Client: What stands out at this site?

Consultant: A leucine on one of the target's strands, where the nanobody's CDR1 and CDR3 converge. The target is a TRASH domain-containing protein from the Parcubacteria group.

Client: Here is the target sequence: MSINLKGFLKKAGMHIEPEKKALDVICGMELDPAQVKFHVEHKNEVYYFCSLTCKNHFINNPEKYIG

And the starting nanobody, numbered sequentially rather than by an antibody scheme: QVQLVESGGGLVQAGGSLRLSCAASGFTSSSRVTRWYRQAPGKEREWVAAIPSGGGGTYYADSVKGRFTISRDNAKNTVYLQMNSLKPEDTAVYYCNVASFRNGLIVNKYWGQGTQVTVSA

Here is the predicted structure of the unmutated complex.
Amino acid sequence: MSINLKGFLKKAGMHIEPEKKALDVICGMELDPAQVKFHVEHKNEVYYFCSLTCKNHFINNPEKYIG
Amino acid sequence: QVQLVESGGGLVQAGGSLRLSCAASGFTSSSRVTRWYRQAPGKEREWVAAIPSGGGGTYYADSVKGRFTISRDNAKNTVYLQMNSLKPEDTAVYYCNVASFRNGLIVNKYWGQGTQVTVSA
């Protein structure tokens, strides 16, 4: 069950974006970027991962996952 | 006009198989990940499987590993979830989800309407 939280937050405060989540592009998990331990910078963008395994998969072939 | 349409749900006996489809249209970017979620009555929605649009790999929740397979048919712009060895605890509404991303952050999420899967003992 999910609630349309994004619509509610938009109504309550127009300058507040919905809380952004990082996407582990390897496994598709949503992560809190403030709490995540694994990340890498690639072409001036930061990517976040749930585990060292996912980070290493990205490092080995980044274009395979981001296009 | 992004649209996601799930199909393939139904009633099946335990041990049986179903193949879910998620047909996608209206996407203009390849920077996205397609995911399957499910939600049983009275429970929180849980992630089931994921496949990046570039086809780099497939990923599964522990509860379905070895039984479920996610795949993509790029010619049909469709992602599938093959569900084998089904158990009553797999009973749920299954949702297709696409997350687009930039700078490692989700930009948009899109949900289908869901397809019911019921597994009888």

Consultant: That leucine is the target's Leu23. Every structure and outcome here is computed, not measured, and comes from comparing modelled interfaces. Each trial edits the parent, meaning the best binder so far.

Client: Is Ala99Pro, in CDR3, bad news for predicted binding?

Consultant: No, neither good nor bad, so the parent stays. Proline rests against the target's Leu23 as alanine does, and either compact side chain seems to serve.

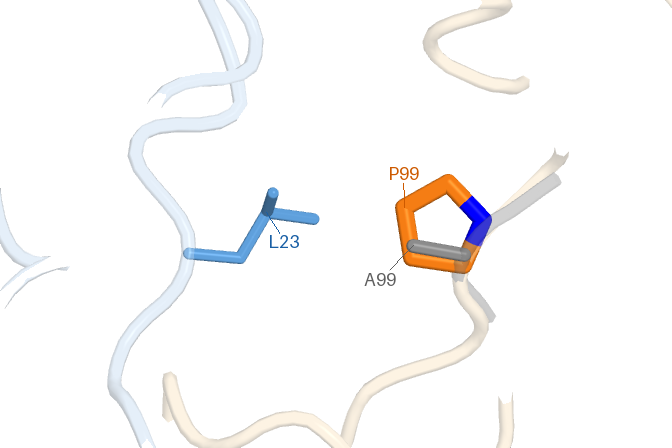
Ala99Pro beside Leu23, with the old side chain gray, the new one orange and target residues blue. These views use one predicted model apiece and draw its polar contacts as dashes; the description keeps to bonds found in a majority of the models.

Client: Does Lys109Pro, also in CDR3, impair modelled binding?

Consultant: Yes, it does, and the edit is dropped. Lysine forms a salt bridge with the target's Glu30, while the proline variant has no reliable placement. Losing the charge may be responsible, as may proline's constraint on the backbone.

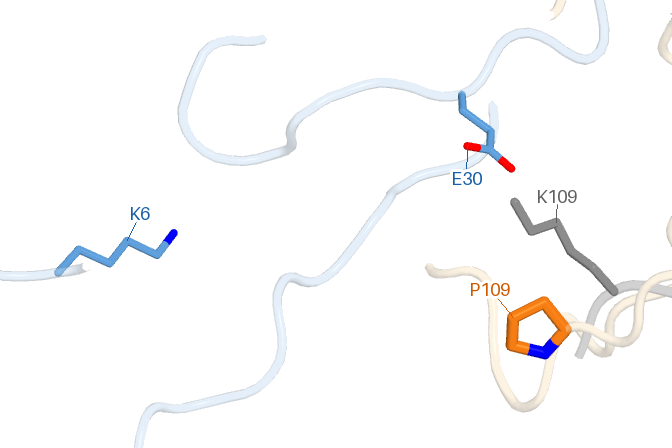
Lys109Pro with the target's Lys6 and Glu30.

Client: Does Gly54Val/Leu105Tyr/Lys109Asp reduce predicted binding?

Consultant: Yes, sharply, so the parent stands. In the parent, CDR2's Gly54 grazes the target's Lys64, CDR3's Leu105 lies against Ala22 and Pro33, and Lys109 pairs with Glu30. The variant cannot be positioned confidently. Aspartate could repel Glu30, but no single edit can be blamed.

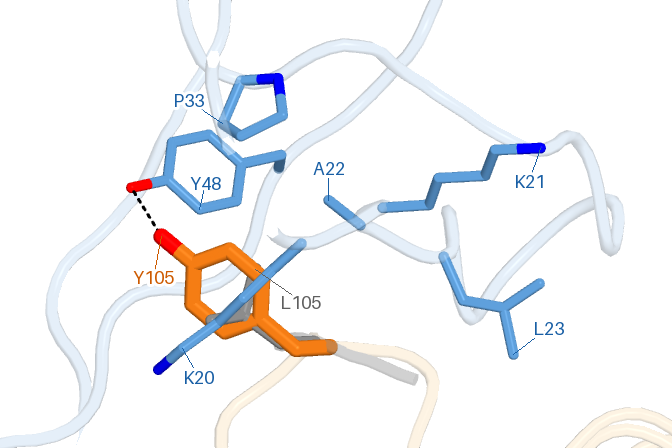
Leu105Tyr with target residues including Ala22 and Pro33.

Client: Is Gly54Asn enhancing, neutral or detrimental for computed affinity?

Consultant: Neutral, and it is not kept. Asparagine reaches the backbone of the target's Ile66 with a hydrogen bond that glycine lacks. However, the binder's Asn103 and Gly104 lose their bonds to Glu45 and Val46, perhaps cancelling the gain.

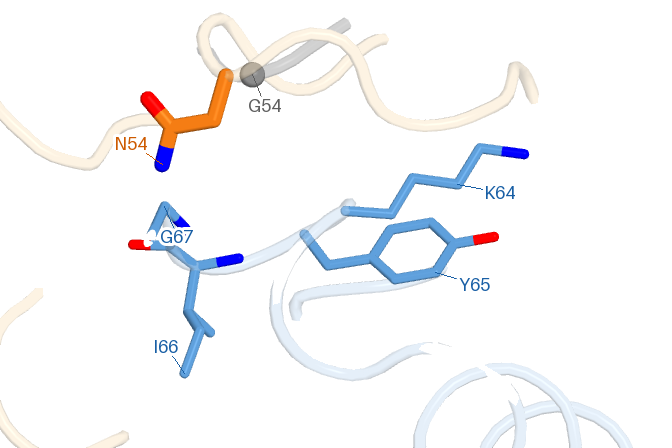
Gly54Asn beside target residues Lys64 to Gly67.

Client: Would Pro52Asn/Gly54Val/Asn103Gly be bad news for binding?

Consultant: No, the prediction is good news, and this becomes the parent. In CDR2, Asn52 keeps proline's contact with the target's Tyr65 and adds hydrogen bonds to the backbones of Val25 and Tyr65. Val54 puts a nonpolar surface against Tyr65 and Ile66. In CDR3, Gly103 gives up asparagine's bond and packing with Glu45. The firmer CDR2 grip plausibly outweighs that, though the credit belongs to the combination.

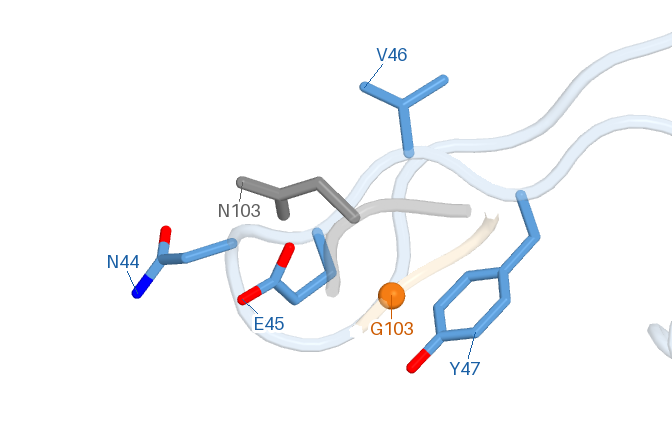
Asn103Gly beside target residues Asn44 to Tyr47.

Client: Is Gly57Ser, in CDR2, expected to impair binding?

Consultant: No, it improves predicted binding and is carried forward. Glycine makes no lasting contact, whereas serine touches the target's Tyr65. A small side chain seems to complete the packing around that ring.

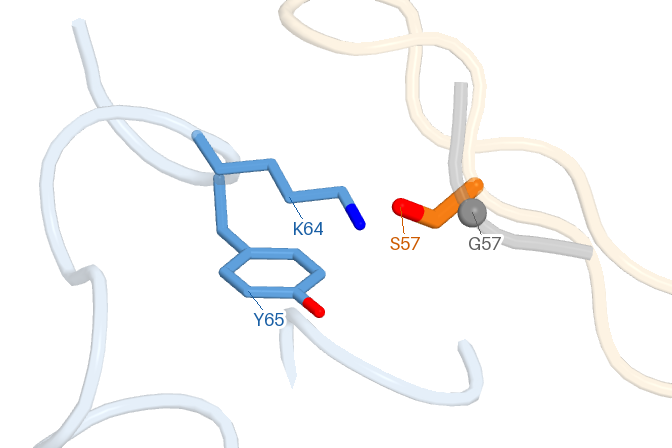
Gly57Ser with the target's Lys64 and Tyr65.

Client: Does Tyr59His/Gly104Tyr/Leu105Val reduce modelled binding?

Consultant: Yes, greatly, and we keep the parent. There, CDR2's Tyr59 leans on the target's Cys27, Gly104 bonds backbone to backbone with Leu23 and Val46, and Leu105 touches Ala22. No dependable arrangement emerges after the edits. A ring replacing such a closely held glycine is suspect, but this trial cannot separate the causes.

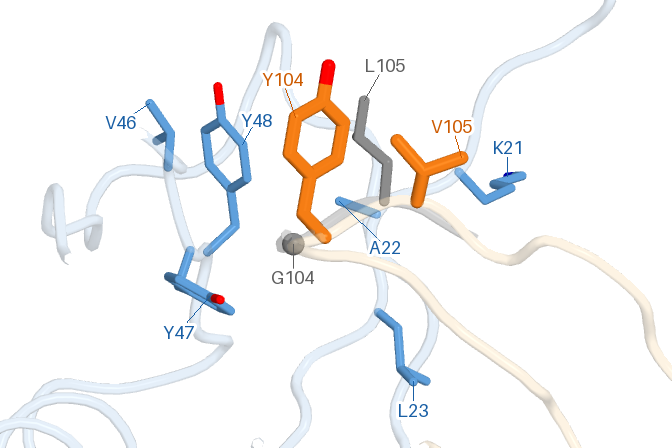
Gly104Tyr/Leu105Val with target residues including Ala22, Leu23 and Val46.

Client: How would you classify the predicted effect of Asn52His?

Consultant: Strongly detrimental, so Asn52 stays. Histidine keeps the hydrogen bond to the target's Val25 but loses both the bond and the packing with Tyr65. The binder's Val54 also leaves Tyr65 and Ile66, and Gly55 loses its backbone bond to Lys64. The larger ring probably pushes CDR2 off this helical patch, and a new salt bridge from the binder's Arg102 to Glu45 does not compensate.

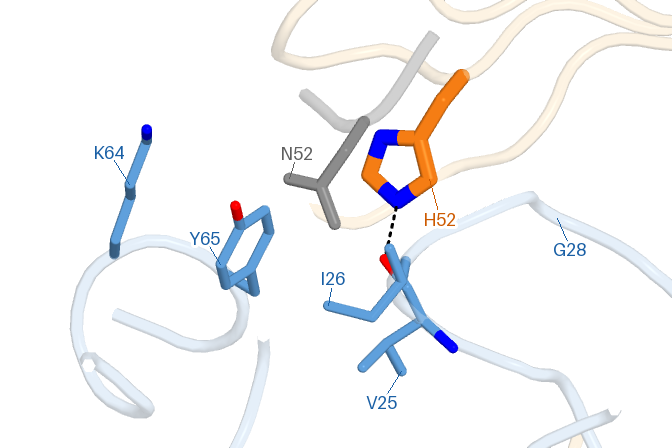
Asn52His with target residues including Val25, Lys64 and Tyr65.

Client: Is Ala50Tyr, in CDR2, bad news?

Consultant: Neither good nor bad in the prediction, leaving the parent unchanged. Alanine only brushes the target's Cys27 and Gly28. Tyrosine covers both, along with Ile26, and bonds to the Val25 backbone, while the binder's Ser57 gains a bond to Ile26. But Asn52 loses its hydrogen bonds and the binder's Arg35 stops packing against Gly28, so it looks like an even trade.

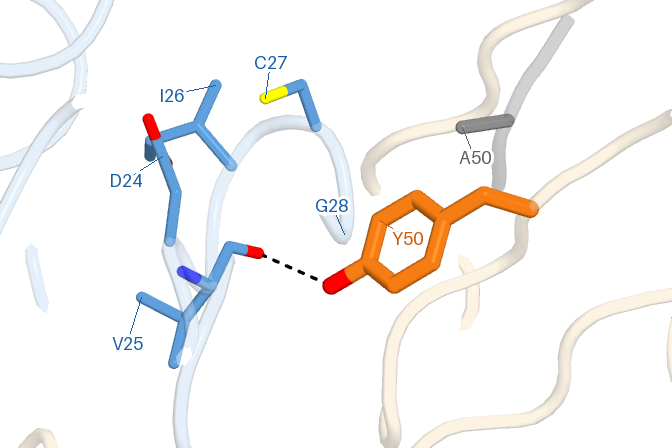
Ala50Tyr beside target residues Asp24 to Gly28.

Client: Does Ser57Trp impair predicted binding?

Consultant: Yes, binding is impaired in the model, and serine stays. Tryptophan still meets the target's Tyr65 and also reaches the target's His57, but the binder's Val54 loses touch with Ile66. The extra bulk may unsettle the loop.

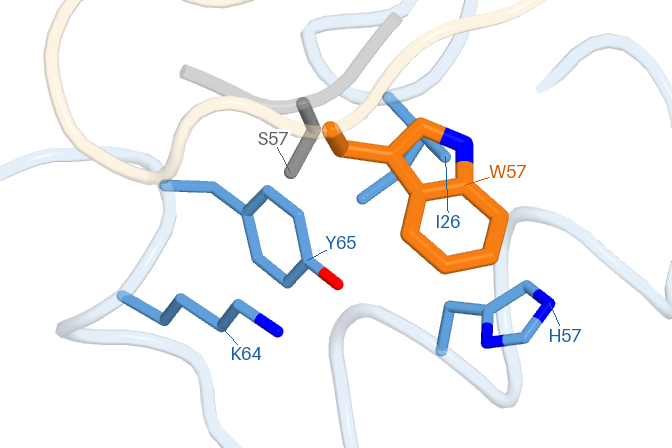
Ser57Trp with the target's Ile26, His57, Lys64 and Tyr65.

Client: Should we expect Ile106Pro, in CDR3, to reduce binding?

Consultant: Yes, by a large predicted margin, so it is discarded. Isoleucine bonds backbone to backbone with the target's Lys21 and nestles against Lys21, Leu23 and Glu30. With proline, the complex is too uncertain to read. Proline lacks a backbone NH and is shorter, so both pairing and packing could suffer.

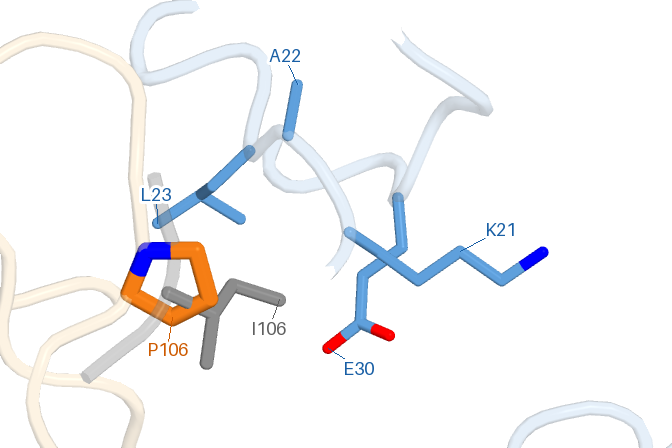
Ile106Pro with the target's Lys21, Ala22, Leu23 and Glu30.

Client: Enhancing, neutral or detrimental: where does Gly104Glu fall?

Consultant: Severely detrimental to predicted affinity, so glycine remains. Its backbone bonds to the target's Leu23 and Val46 give way to no credible binding mode. With only this position changed, the inference is firmer: approaching both strands so closely probably leaves little room for a side chain.

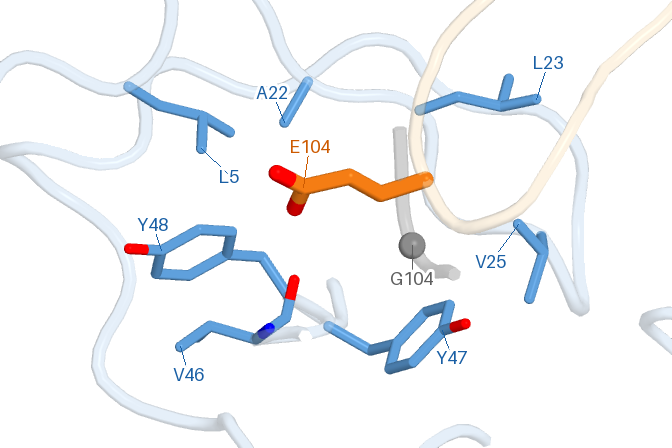
Gly104Glu with target residues including Leu23, Val46 and Tyr48.

Client: Does Tyr59Lys/Gly103Ala/Gly104Pro spell bad news for binding?

Consultant: Yes, very bad news in the model, and the parent holds. The edits alter the ring against the target's Cys27, the glycine skimming Glu45 to Tyr47, and the glycine bonded to Leu23 and Val46. The variant finds no convincing fit. That agrees with a need for Gly104, although the other edits may contribute.

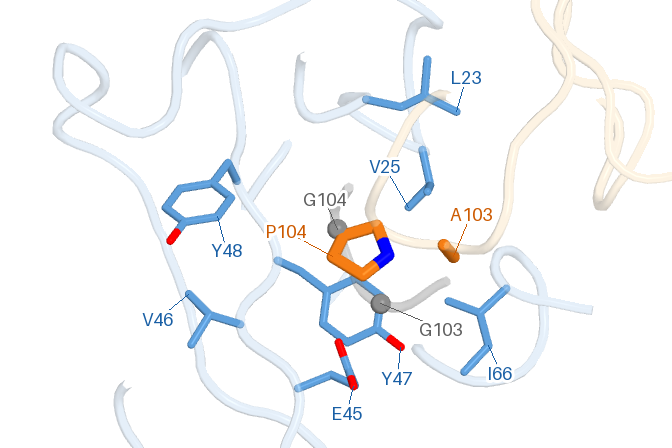
Gly103Ala/Gly104Pro with target residues including Leu23, Glu45 and Val46.

Client: Does Leu105Ile impair computed binding?

Consultant: No, it is left intact, and the parent keeps leucine. Isoleucine preserves the contact with the target's Ala22 and adds Lys20, while the binder's Ile106 also picks up Ala22. These similar hydrophobic side chains appear interchangeable here.

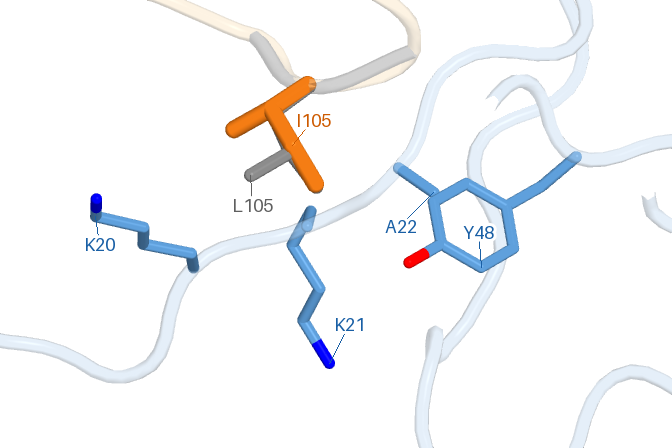
Leu105Ile with the target's Lys20, Lys21, Ala22 and Tyr48.

Client: Does Ala50Gly reduce predicted binding?

Consultant: Yes, drastically, so it is not adopted. Alanine's light touch on the target's Cys27 and Gly28 disappears, but so small a loss does not explain the drop. Glycine may loosen the base of CDR2, which either alanine or tyrosine could hold steadier.

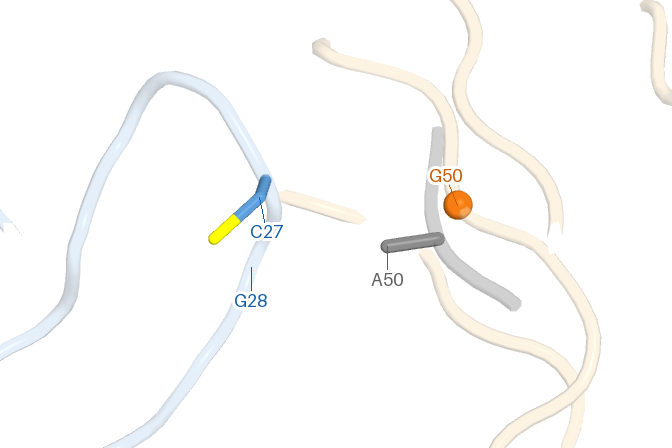
Ala50Gly with the target's Cys27 and Gly28.

Client: And how does Ala50Ser classify for modelled affinity?

Consultant: Enhancing, and it becomes the parent. Serine turns alanine's glancing contact into a hydrogen bond with the backbone of the target's Cys27, and the binder's Leu105 gains contact with Lys20. The hydroxyl seems to reach this loop without tyrosine's cost to neighbouring contacts.

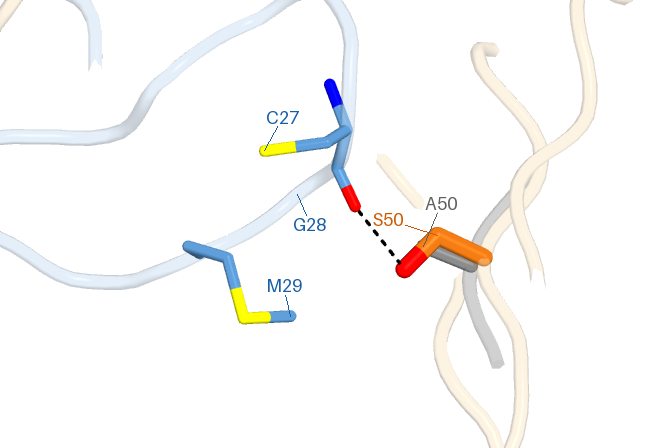
Ala50Ser with the target's Cys27, Gly28 and Met29.

Client: Which design comes out best overall?

Consultant: The one carrying Ala50Ser/Pro52Asn/Gly54Val/Gly57Ser/Asn103Gly. It has a confidently modelled interface and is predicted to bind far better than the start.

Its sequence is: QVQLVESGGGLVQAGGSLRLSCAASGFTSSSRVTRWYRQAPGKEREWVASINSVGGSTYYADSVKGRFTISRDNAKNTVYLQMNSLKPEDTAVYYCNVASFRGGLIVNKYWGQGTQVTVSA

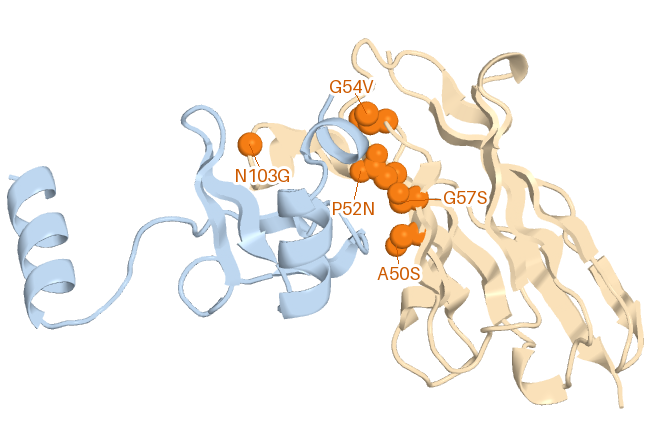
The final complex, with the target pale blue, the binder pale orange and side chains that differ from the start as orange spheres.

Client: So what does this target want from a binder?

Consultant: The predictions favor a CDR3 that pairs with the target's strands, using Gly104 against Leu23 and Val46, and Ile106 against Lys21. Leucine and isoleucine both suit binder position 105. The binder's Val33, Ala99 and Phe101 give Leu23 nonpolar company, while Arg35 and Lys109 supply positive charge for Glu30, though most of these are never varied.

In CDR2, they favor modest side chains: Ser50 and Asn52 to bond with the target's backbone, and Val54 and Ser57 to pack around Tyr65. The binder's Tyr59 and framework Trp47 cover the target's Cys27 and Met29, respectively. The predictions argue against replacing Gly104, and against proline at 106 or 109, glycine at 50, histidine at 52 and tryptophan at 57.